# Designing a minibinder for a contact-dependent growth inhibition immunity protein

The target is a contact-dependent growth inhibition system immunity protein from Streptomycetaceae.

Target sequence: MTPVPPVNRGRSPEELERDAWPDPPADATRLVTTVHALRRRPIGTLTVEDLRRLLGQQVGVPFVLPLALEILRRNPMAEGDLYEGDLLAAVLALPPEVWHASPHLAREARAVLAALPAPPPGRPPAVGAVGQRGLSSSRGPR

Starting binder sequence: MNEKRLRFMRLPMEIALKKFDETKDVFSKEAIESFFKLAEYRIEKKGYPDLKGIEESEFSPLKNQ

In silico complex, binder last:
């Protein structure tokens, strides 16, 4: 078994990928400008929100995903700027080939999921809930 | 109230569940669904303020632009 070298957290995703992107256009959206900027920061300086944005755009995944899982192991519901769990949501939306190429990371992600508390049982009875449309609503499981 | 946050939660949920047939040897569908139900509950329970300054591009992956 070959030891896995530690990720050099002084390097940026751009340096680790060895792939310099052109500068964004002057009229680029905030999202595009942000992703370009995050690719040039040392990977060890990225916050939960930064990691969420990179993973949501599938940027730097081989180097960003291990860091995200490290955070999630200690706090599975780690929150960036959107909602509790928004980092894990981005992780779970990654393409299947990520998990098939990295069984160790897949095992870590499964462990994060297993550590979550169960959601509250069922939905409350219809307390003004909307969207229960359709007369044939009682078809099979919901 | 929390429509934009719910939209940001439901997009990755739909992606993860759409691809489940290709990841069923990795994740259980129940585990994925359980997490997103928990996230939805937390969004509704906390009563987050409305997000502002959200560009439409933030609802699409960068590689699709």
């Amino acid at each position: 078994m070959t030891p896995v070298p530690p990720v050099n957290r002084g390097r940026s995703p751009e340096e680790l990928e060895r792939d310099a992107w052109p500068d964004p256009p002057a009229d680029a959206t905030r999202l595009v400008t942000t992703v370009h900027a995050l690719r040039r920061r040392p990977i060890g300086t990225l916050t939960v929100e930064d990691l969420r944005r990179l993973l949501g755009q599938q940027v730097g995944v081989p180097f960003v995903l291990p860091l995200a899982l490290e955070i999630l192991r200690r706090n599975p519901m780690a929150e960036g700027d959107l909602y509790e769990g928004d980092l894990l949501a981005a992780v779970l939306a990654l393409p299947p080939e990520v998990w098939h190429a990295s069984p160790h990371l897949a095992r870590e992600a499964r462990a994060v999921l297993a550590a979550l508390p169960a959601p509250p049982p069922g939905r409350p009875p219809a307390v003004g809930a909307v969207g229960q449309r359709g007369l044939s609503s009682s078809r099979g499981p919901r | 109230m929390n429509e934009k946050r719910l939209r940001f939660m439901r997009l990755p949920m739909e992606i993860a569940l759409k691809k489940f047939d290709e990841t069923k040897d990795v994740f259980s569908k129940e585990a994925i669904e359980s997490f997103f139900k928990l996230a939805e509950y937390r969004i509704e329970k906390k009563g987050y303020p409305d997000l502002k300054g959200i560009e439409e591009s933030e609802f699409s992956p960068l590689k699709n632009q």

All structures and outcomes here are computed predictions, untested by experiment.

The 65-residue binder lays two helices across the target. Helix 1 runs from target Leu82 toward His100, while helix 2 covers target Met77, Leu88 and Leu92. A trailing loop reaches target Arg53 and Gln57. Each step alters the running best, initially this design.

## Lys19Tyr

Q: Lys19, in binder helix 1, touches target Pro96. Does a tyrosine variant hold on as well?

A: Yes, even better in the prediction, and it becomes the running best. Tyr19 spans target Ala93, Leu94, Pro95 and Pro96, a nonpolar patch that probably suits a flat ring.

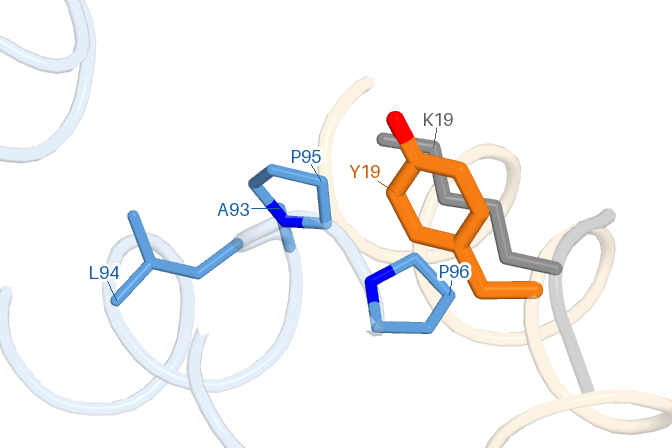
Lys19Tyr beside target Ala93 to Pro96, with the old side chain gray, the new orange and target residues blue. These views use one predicted model apiece and draw its polar contacts as dashes; the text follows the consensus of the predictions, so the two can differ.

## Ile54Lys/Lys63Leu

Q: In the binder's trailing loop, Ile54 rests on target Asp81 and Leu82, and Lys63 grazes target Gln58. Where does this variant stand?

A: About level in predicted binding, so neither change is kept. Leu63 meets target Val32, Val35 and Gln57, but Lys54 brings positive charge near target Arg53. Packing and repulsion may cancel.

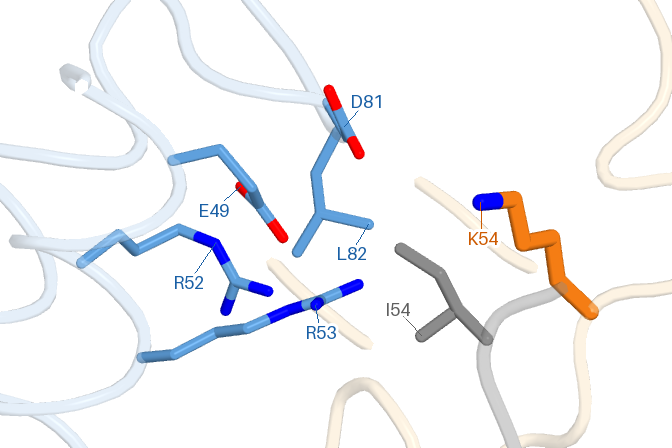
Ile54Lys with target Arg53, Asp81 and Leu82.

## Phe35Trp/Phe36Arg

Q: In binder helix 2, Phe35 nestles among target Met77, Gly85, Leu88, Ala89, Leu92 and Leu116, and Phe36 touches Ala89 and Leu92 there. How does this variant compare?

A: Its predicted affinity falls far short. Trp35 trades target Met77 and Gly85 for Leu113, and Arg36 finds no stable partner. Extra bulk, charge beside a greasy surface, or both could be responsible.

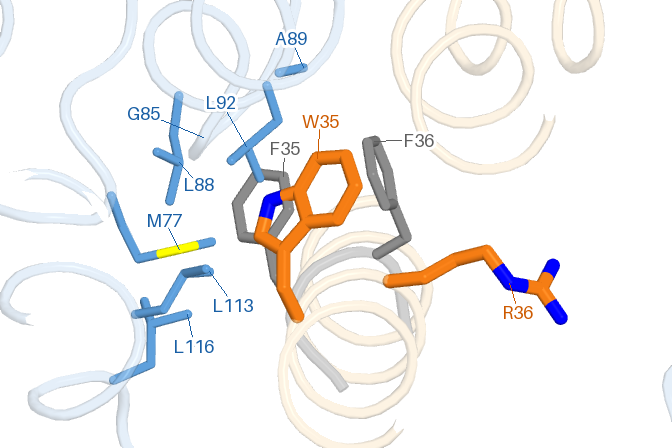
Phe35Trp/Phe36Arg with target Met77, Leu88, Ala89 and Leu92.

## Arg5Phe/Phe35Ile/Ile54Leu

Q: Arg5, in binder helix 1, hydrogen-bonds to the target backbone at Asp81 and Leu82. Ile54 touches both residues, and Phe35 fills its hydrophobic pocket. Does the grip survive these changes?

A: It is predicted to weaken. Phe5 reaches target Tyr83 but cannot make those bonds, Ile35 keeps only target Met77, Leu88 and Leu116, and Leu54 skims target Leu82. Each loss may contribute.

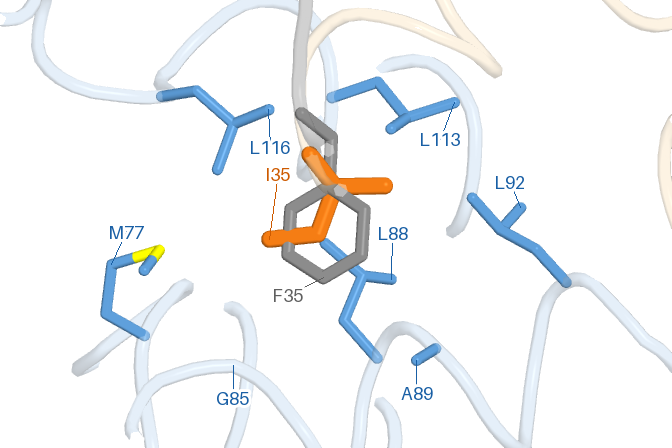
Phe35Ile with target Met77, Leu88, Leu92 and Leu116.

## Phe36Leu/Tyr48Leu

Q: Binder Phe36 touches target Ala89 and Leu92. Tyr48, in the trailing loop, lies against target Tyr83 and hydrogen-bonds to target Glu79 and the Glu84 backbone. Where do two leucines leave the design?

A: Far behind in predicted binding. Leu36 loses steady contact, Leu48 retains only target Tyr83, and the binder shifts. Removing a ring and a hydrogen-bonding anchor together probably unseats it.

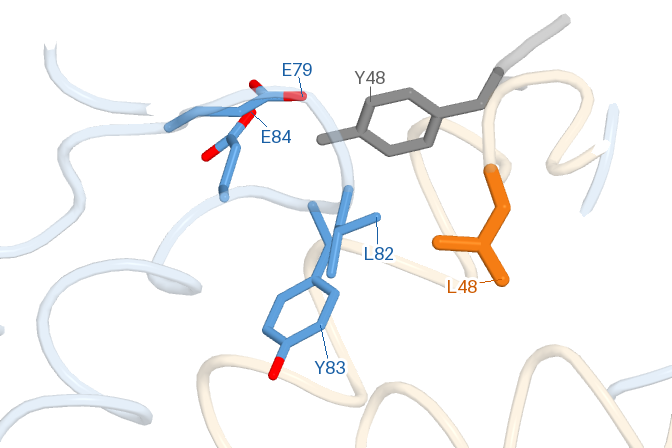
Tyr48Leu with target Glu79, Tyr83 and Glu84.

## Tyr19Lys/Arg42Lys

Q: Binder Tyr19 covers target Ala93 to Pro96, and Arg42, in helix 2, forms a salt bridge with target Glu84. How do two lysines compare?

A: They fall short in predicted affinity. Lys42 preserves the bridge, whereas Lys19 touches only target Pro96. Undoing the first step is the likelier cause.

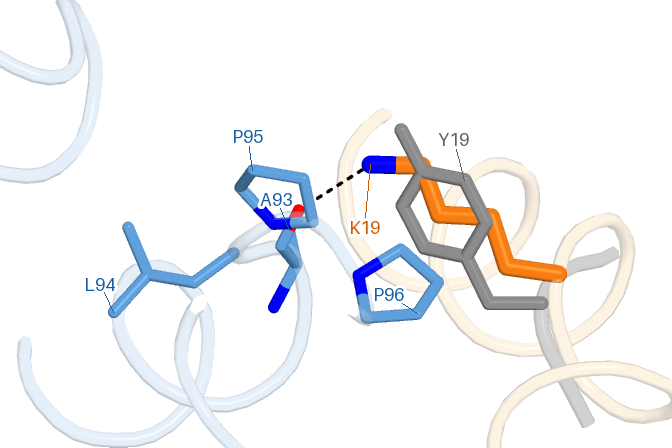
Tyr19Lys with target Ala93 to Pro96.

## Ala39Val

Q: Ala39, in binder helix 2, only brushes target Met77 and Glu84. Does valine hold on as well?

A: No, the modelled hold is weaker, although Val39 now touches target Tyr83. The contacts do not explain this, but valine generally suits helices less than alanine does.

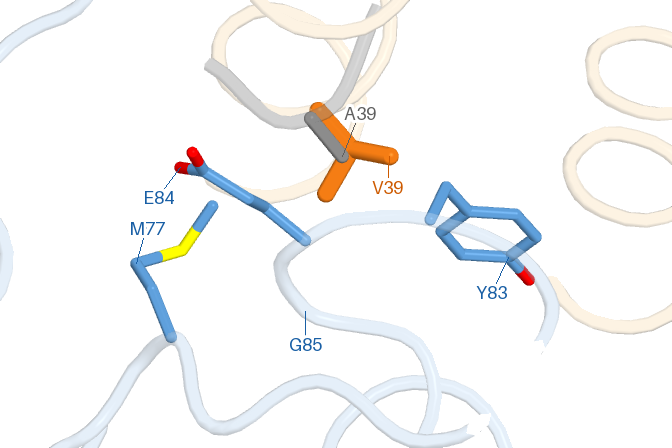
Ala39Val with target Met77, Tyr83 and Glu84.

## Pro12Tyr/Ile15Lys/Ala39Val

Q: In binder helix 1, Pro12 touches target Ala89 and Ile15 touches target Ala93, while Ala39 in helix 2 makes little contact. Where does this variant stand?

A: Ahead in predicted binding, and all three changes carry forward. Tyr12 covers target Ala89, Ala90 and Ala93 and hydrogen-bonds to target Arg52. Lys15 keeps target Ala93, and Val39 meets target Tyr83. Since valine alone hurts, the gain probably comes from helix 1.

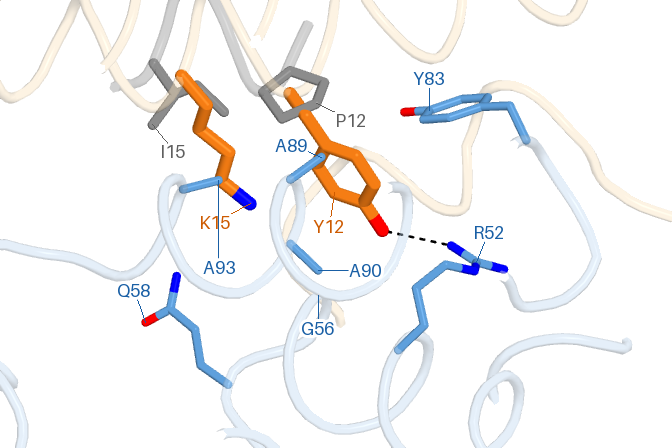
Pro12Tyr/Ile15Lys with target Arg52, Ala89, Ala90 and Ala93.

## Ala16Val/Ser34Thr/Lys37Arg

Q: Binder Ala16, in helix 1, touches target Leu92. In helix 2, Ser34 grazes target Pro119 and Lys37 rests on it. How do larger side chains compare?

A: Predicted affinity is closely matched, so the running best stays. Val16 adds target Ala93, Thr34 settles on target Pro119, and Arg37 hydrogen-bonds to the target backbone at Pro120 and Arg123. Contacts with this possibly mobile tail may be worth little.

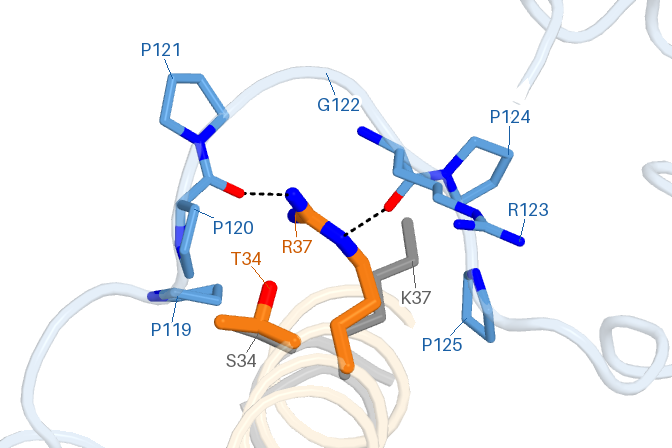
Ser34Thr/Lys37Arg with target Pro119, Pro120 and Arg123.

## Phe8Tyr/Phe36Tyr

Q: Binder Phe8, in helix 1, lies on target Leu82, and Phe36 on target Ala89. Does the design hold on as well with two added hydroxyls?

A: Yes, better in the prediction, and both are kept. Tyr36 stays on target Ala89, while Tyr8 only skims target Leu82 and Tyr83. No new contact accounts for the gain.

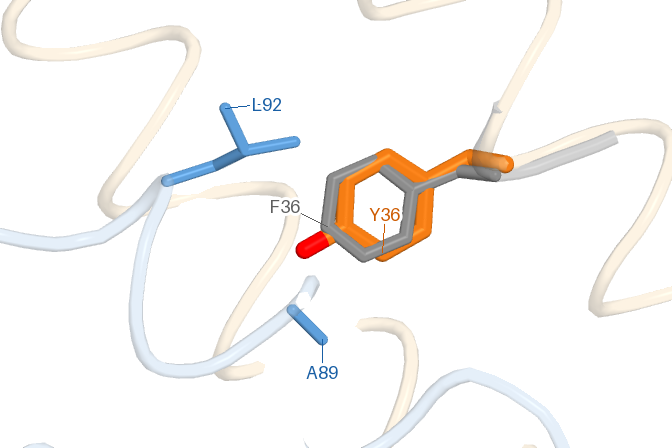
Phe36Tyr with target Ala89 and Leu92.

## Ile54Leu/Gln65Met

Q: Binder Ile54 touches target Leu82, and the terminal Gln65 brushes target Thr29, Leu31 and Val32. Where does this variant stand?

A: Far behind in predicted binding. Leu54 keeps target Leu82, Met65 grazes target Gln57, and binder Gly53 loses a backbone hydrogen bond to target Arg53. These small differences hardly explain so large a drop.

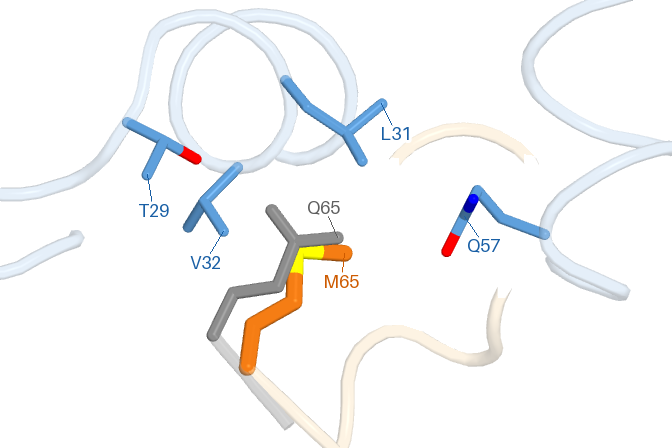
Gln65Met with target Thr29, Leu31, Val32 and Gln57.

## Tyr12Ile

Q: Binder Tyr12 hydrogen-bonds to target Arg52 and covers target Ala89 and Ala90. How does isoleucine compare?

A: Its predicted affinity is lower. Ile12 touches only target Ala89. This lone change shows that tyrosine matters here, probably through its reach and its hydroxyl.

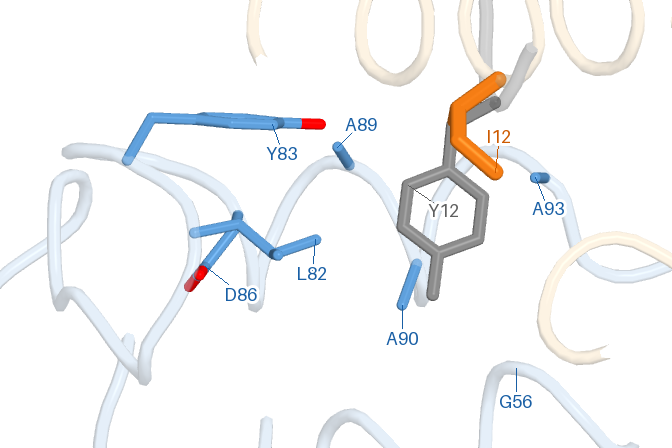
Tyr12Ile with target Ala89, Ala90 and Ala93.

## Tyr19Leu/Phe35Thr/Phe59Met

Q: Binder Tyr19 covers target Ala93 to Pro96, Phe35 fills its pocket, and Phe59, in the trailing loop, touches target Leu82. Does the hold persist without these rings?

A: It is predicted to loosen. Leu19 keeps only target Pro96, and Thr35 loses target Met77, Gly85 and Ala89, though Met59 retains target Leu82. Reduced nonpolar coverage is the likely cost.

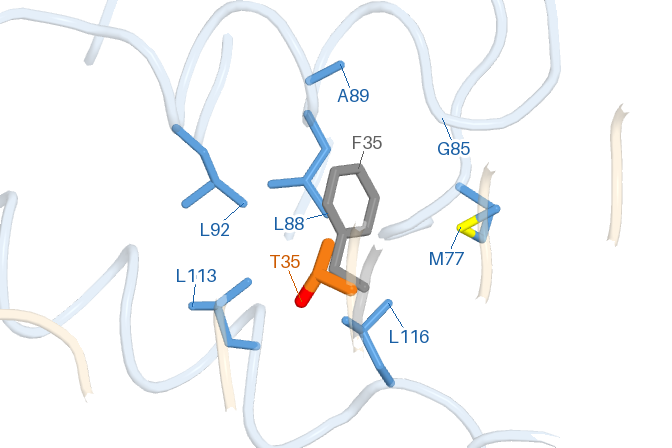
Phe35Thr with target Met77, Gly85, Leu88 and Ala89.

## Tyr12Arg/Glu22Pro/Phe59Leu

Q: Binder Tyr12 bonds to target Arg52, and Phe59 touches target Leu82. Glu22, in helix 1, contacts target Pro96 and His100. Where does this variant stand?

A: Far behind in predicted binding. Arg12 faces the like charge of target Arg52, and neither Pro22 nor Leu59 keeps a stable contact. Proline may also distort the helix, so the blame cannot be assigned to one change.

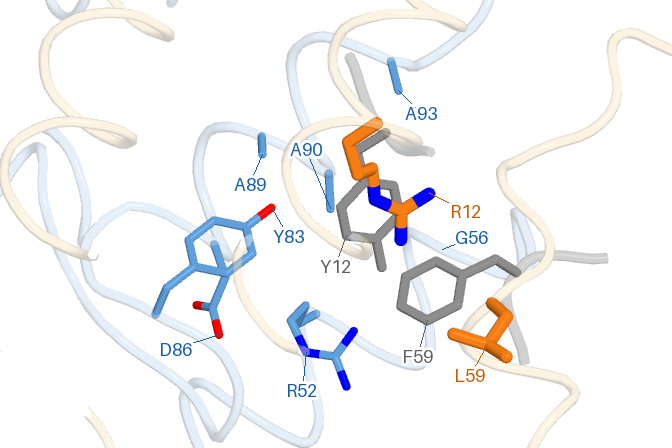
Tyr12Arg/Phe59Leu with target Arg52, Tyr83 and Ala89.

## Tyr12Phe/Arg42Trp

Q: Binder Tyr12 hydrogen-bonds to target Arg52, and Arg42 pairs with target Glu84. How do these replacements compare?

A: They fall short in predicted affinity. Phe12 touches target Gly56, Ala89 and Ala90, and Trp42 still touches target Glu84, but both polar links vanish. Packing alone apparently cannot replace the pair.

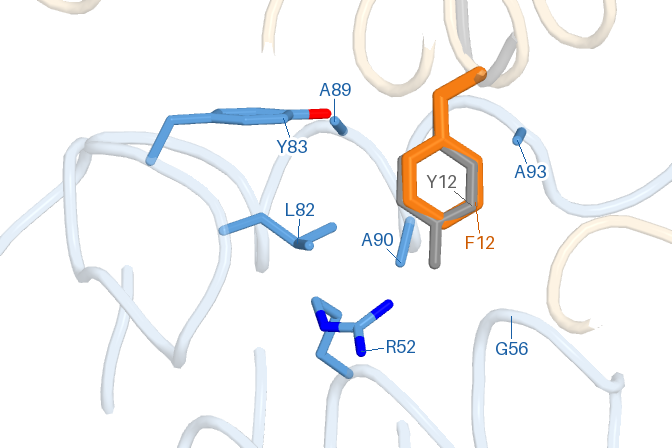
Tyr12Phe with target Arg52, Gly56, Ala89 and Ala90.

## Tyr12Pro/Tyr36Phe

Q: Binder Tyr12 reaches target Arg52, Ala89 and Ala90, and Tyr36 rests on target Ala89. Do the original residues hold on as well?

A: No, the computed hold is weaker. Each touches only target Ala89. The lost link to target Arg52 fits the other replacements of Tyr12, though Phe36 may contribute too.

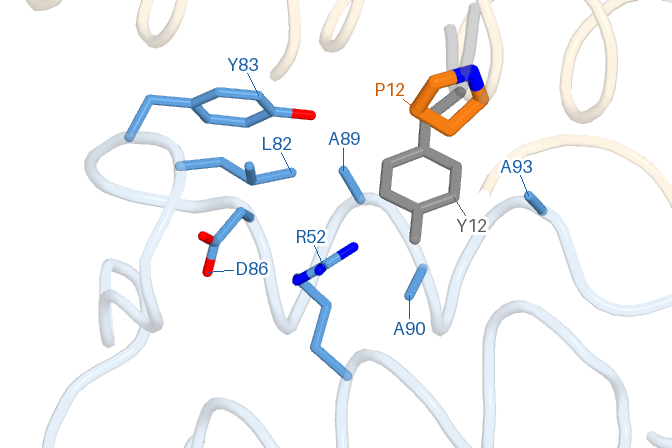
Tyr12Pro with target Arg52, Ala89 and Ala90.

## Ile54Phe

Q: Binder Ile54 lies against target Leu82. Where does phenylalanine leave the design?

A: Behind in predicted binding. Phe54 keeps that contact, but binder Phe59 loses target Leu82 and binder Gly53 loses its bond to target Arg53. The larger ring may crowd the loop.

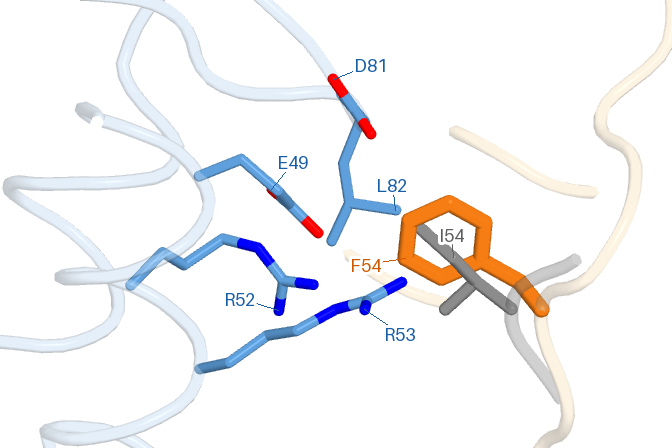
Ile54Phe with target Arg53, Asp81 and Leu82.

## What this target wants

The best design carries Phe8Tyr/Pro12Tyr/Ile15Lys/Lys19Tyr/Phe36Tyr/Ala39Val and is predicted to bind far better than the start, with a confidently modelled interface.

Final binder sequence: MNEKRLRYMRLYMEKALKYFDETKDVFSKEAIESFYKLVEYRIEKKGYPDLKGIEESEFSPLKNQ

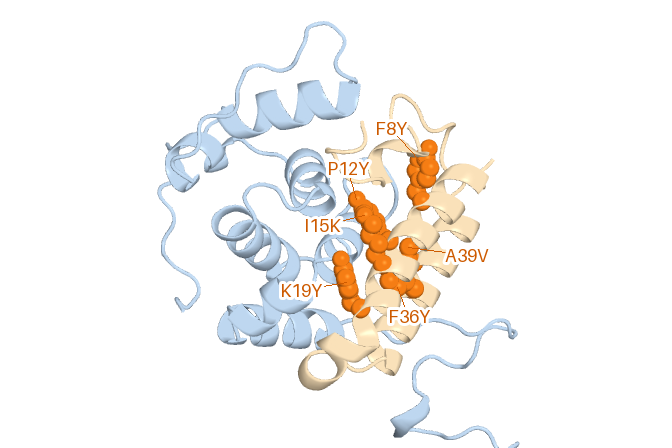
The final complex, with the target pale blue, the binder pale orange and changed side chains as orange spheres.

The predictions most clearly favor tyrosine at binder position 19, over target Ala93 to Pro96, and at position 12, reaching target Arg52. They also favor keeping Phe35 in its hydrophobic pocket, a ring at 36, Tyr48 bonded to target Glu79, and a positive residue at 42 facing target Glu84, though these are tested only in combination. Ile54 is best left beside target Leu82. Binder Phe27, against target Leu92, Trp99 and Leu113, and Leu62, against target Val32 and Val35, supply further nonpolar anchors that are never varied.

The predictions discourage resizing Phe35, enlarging Ile54, putting proline at binder position 22, and placing positive charge near target Arg52. Extra contacts alone, as with the target's tail, do not guarantee a predicted gain.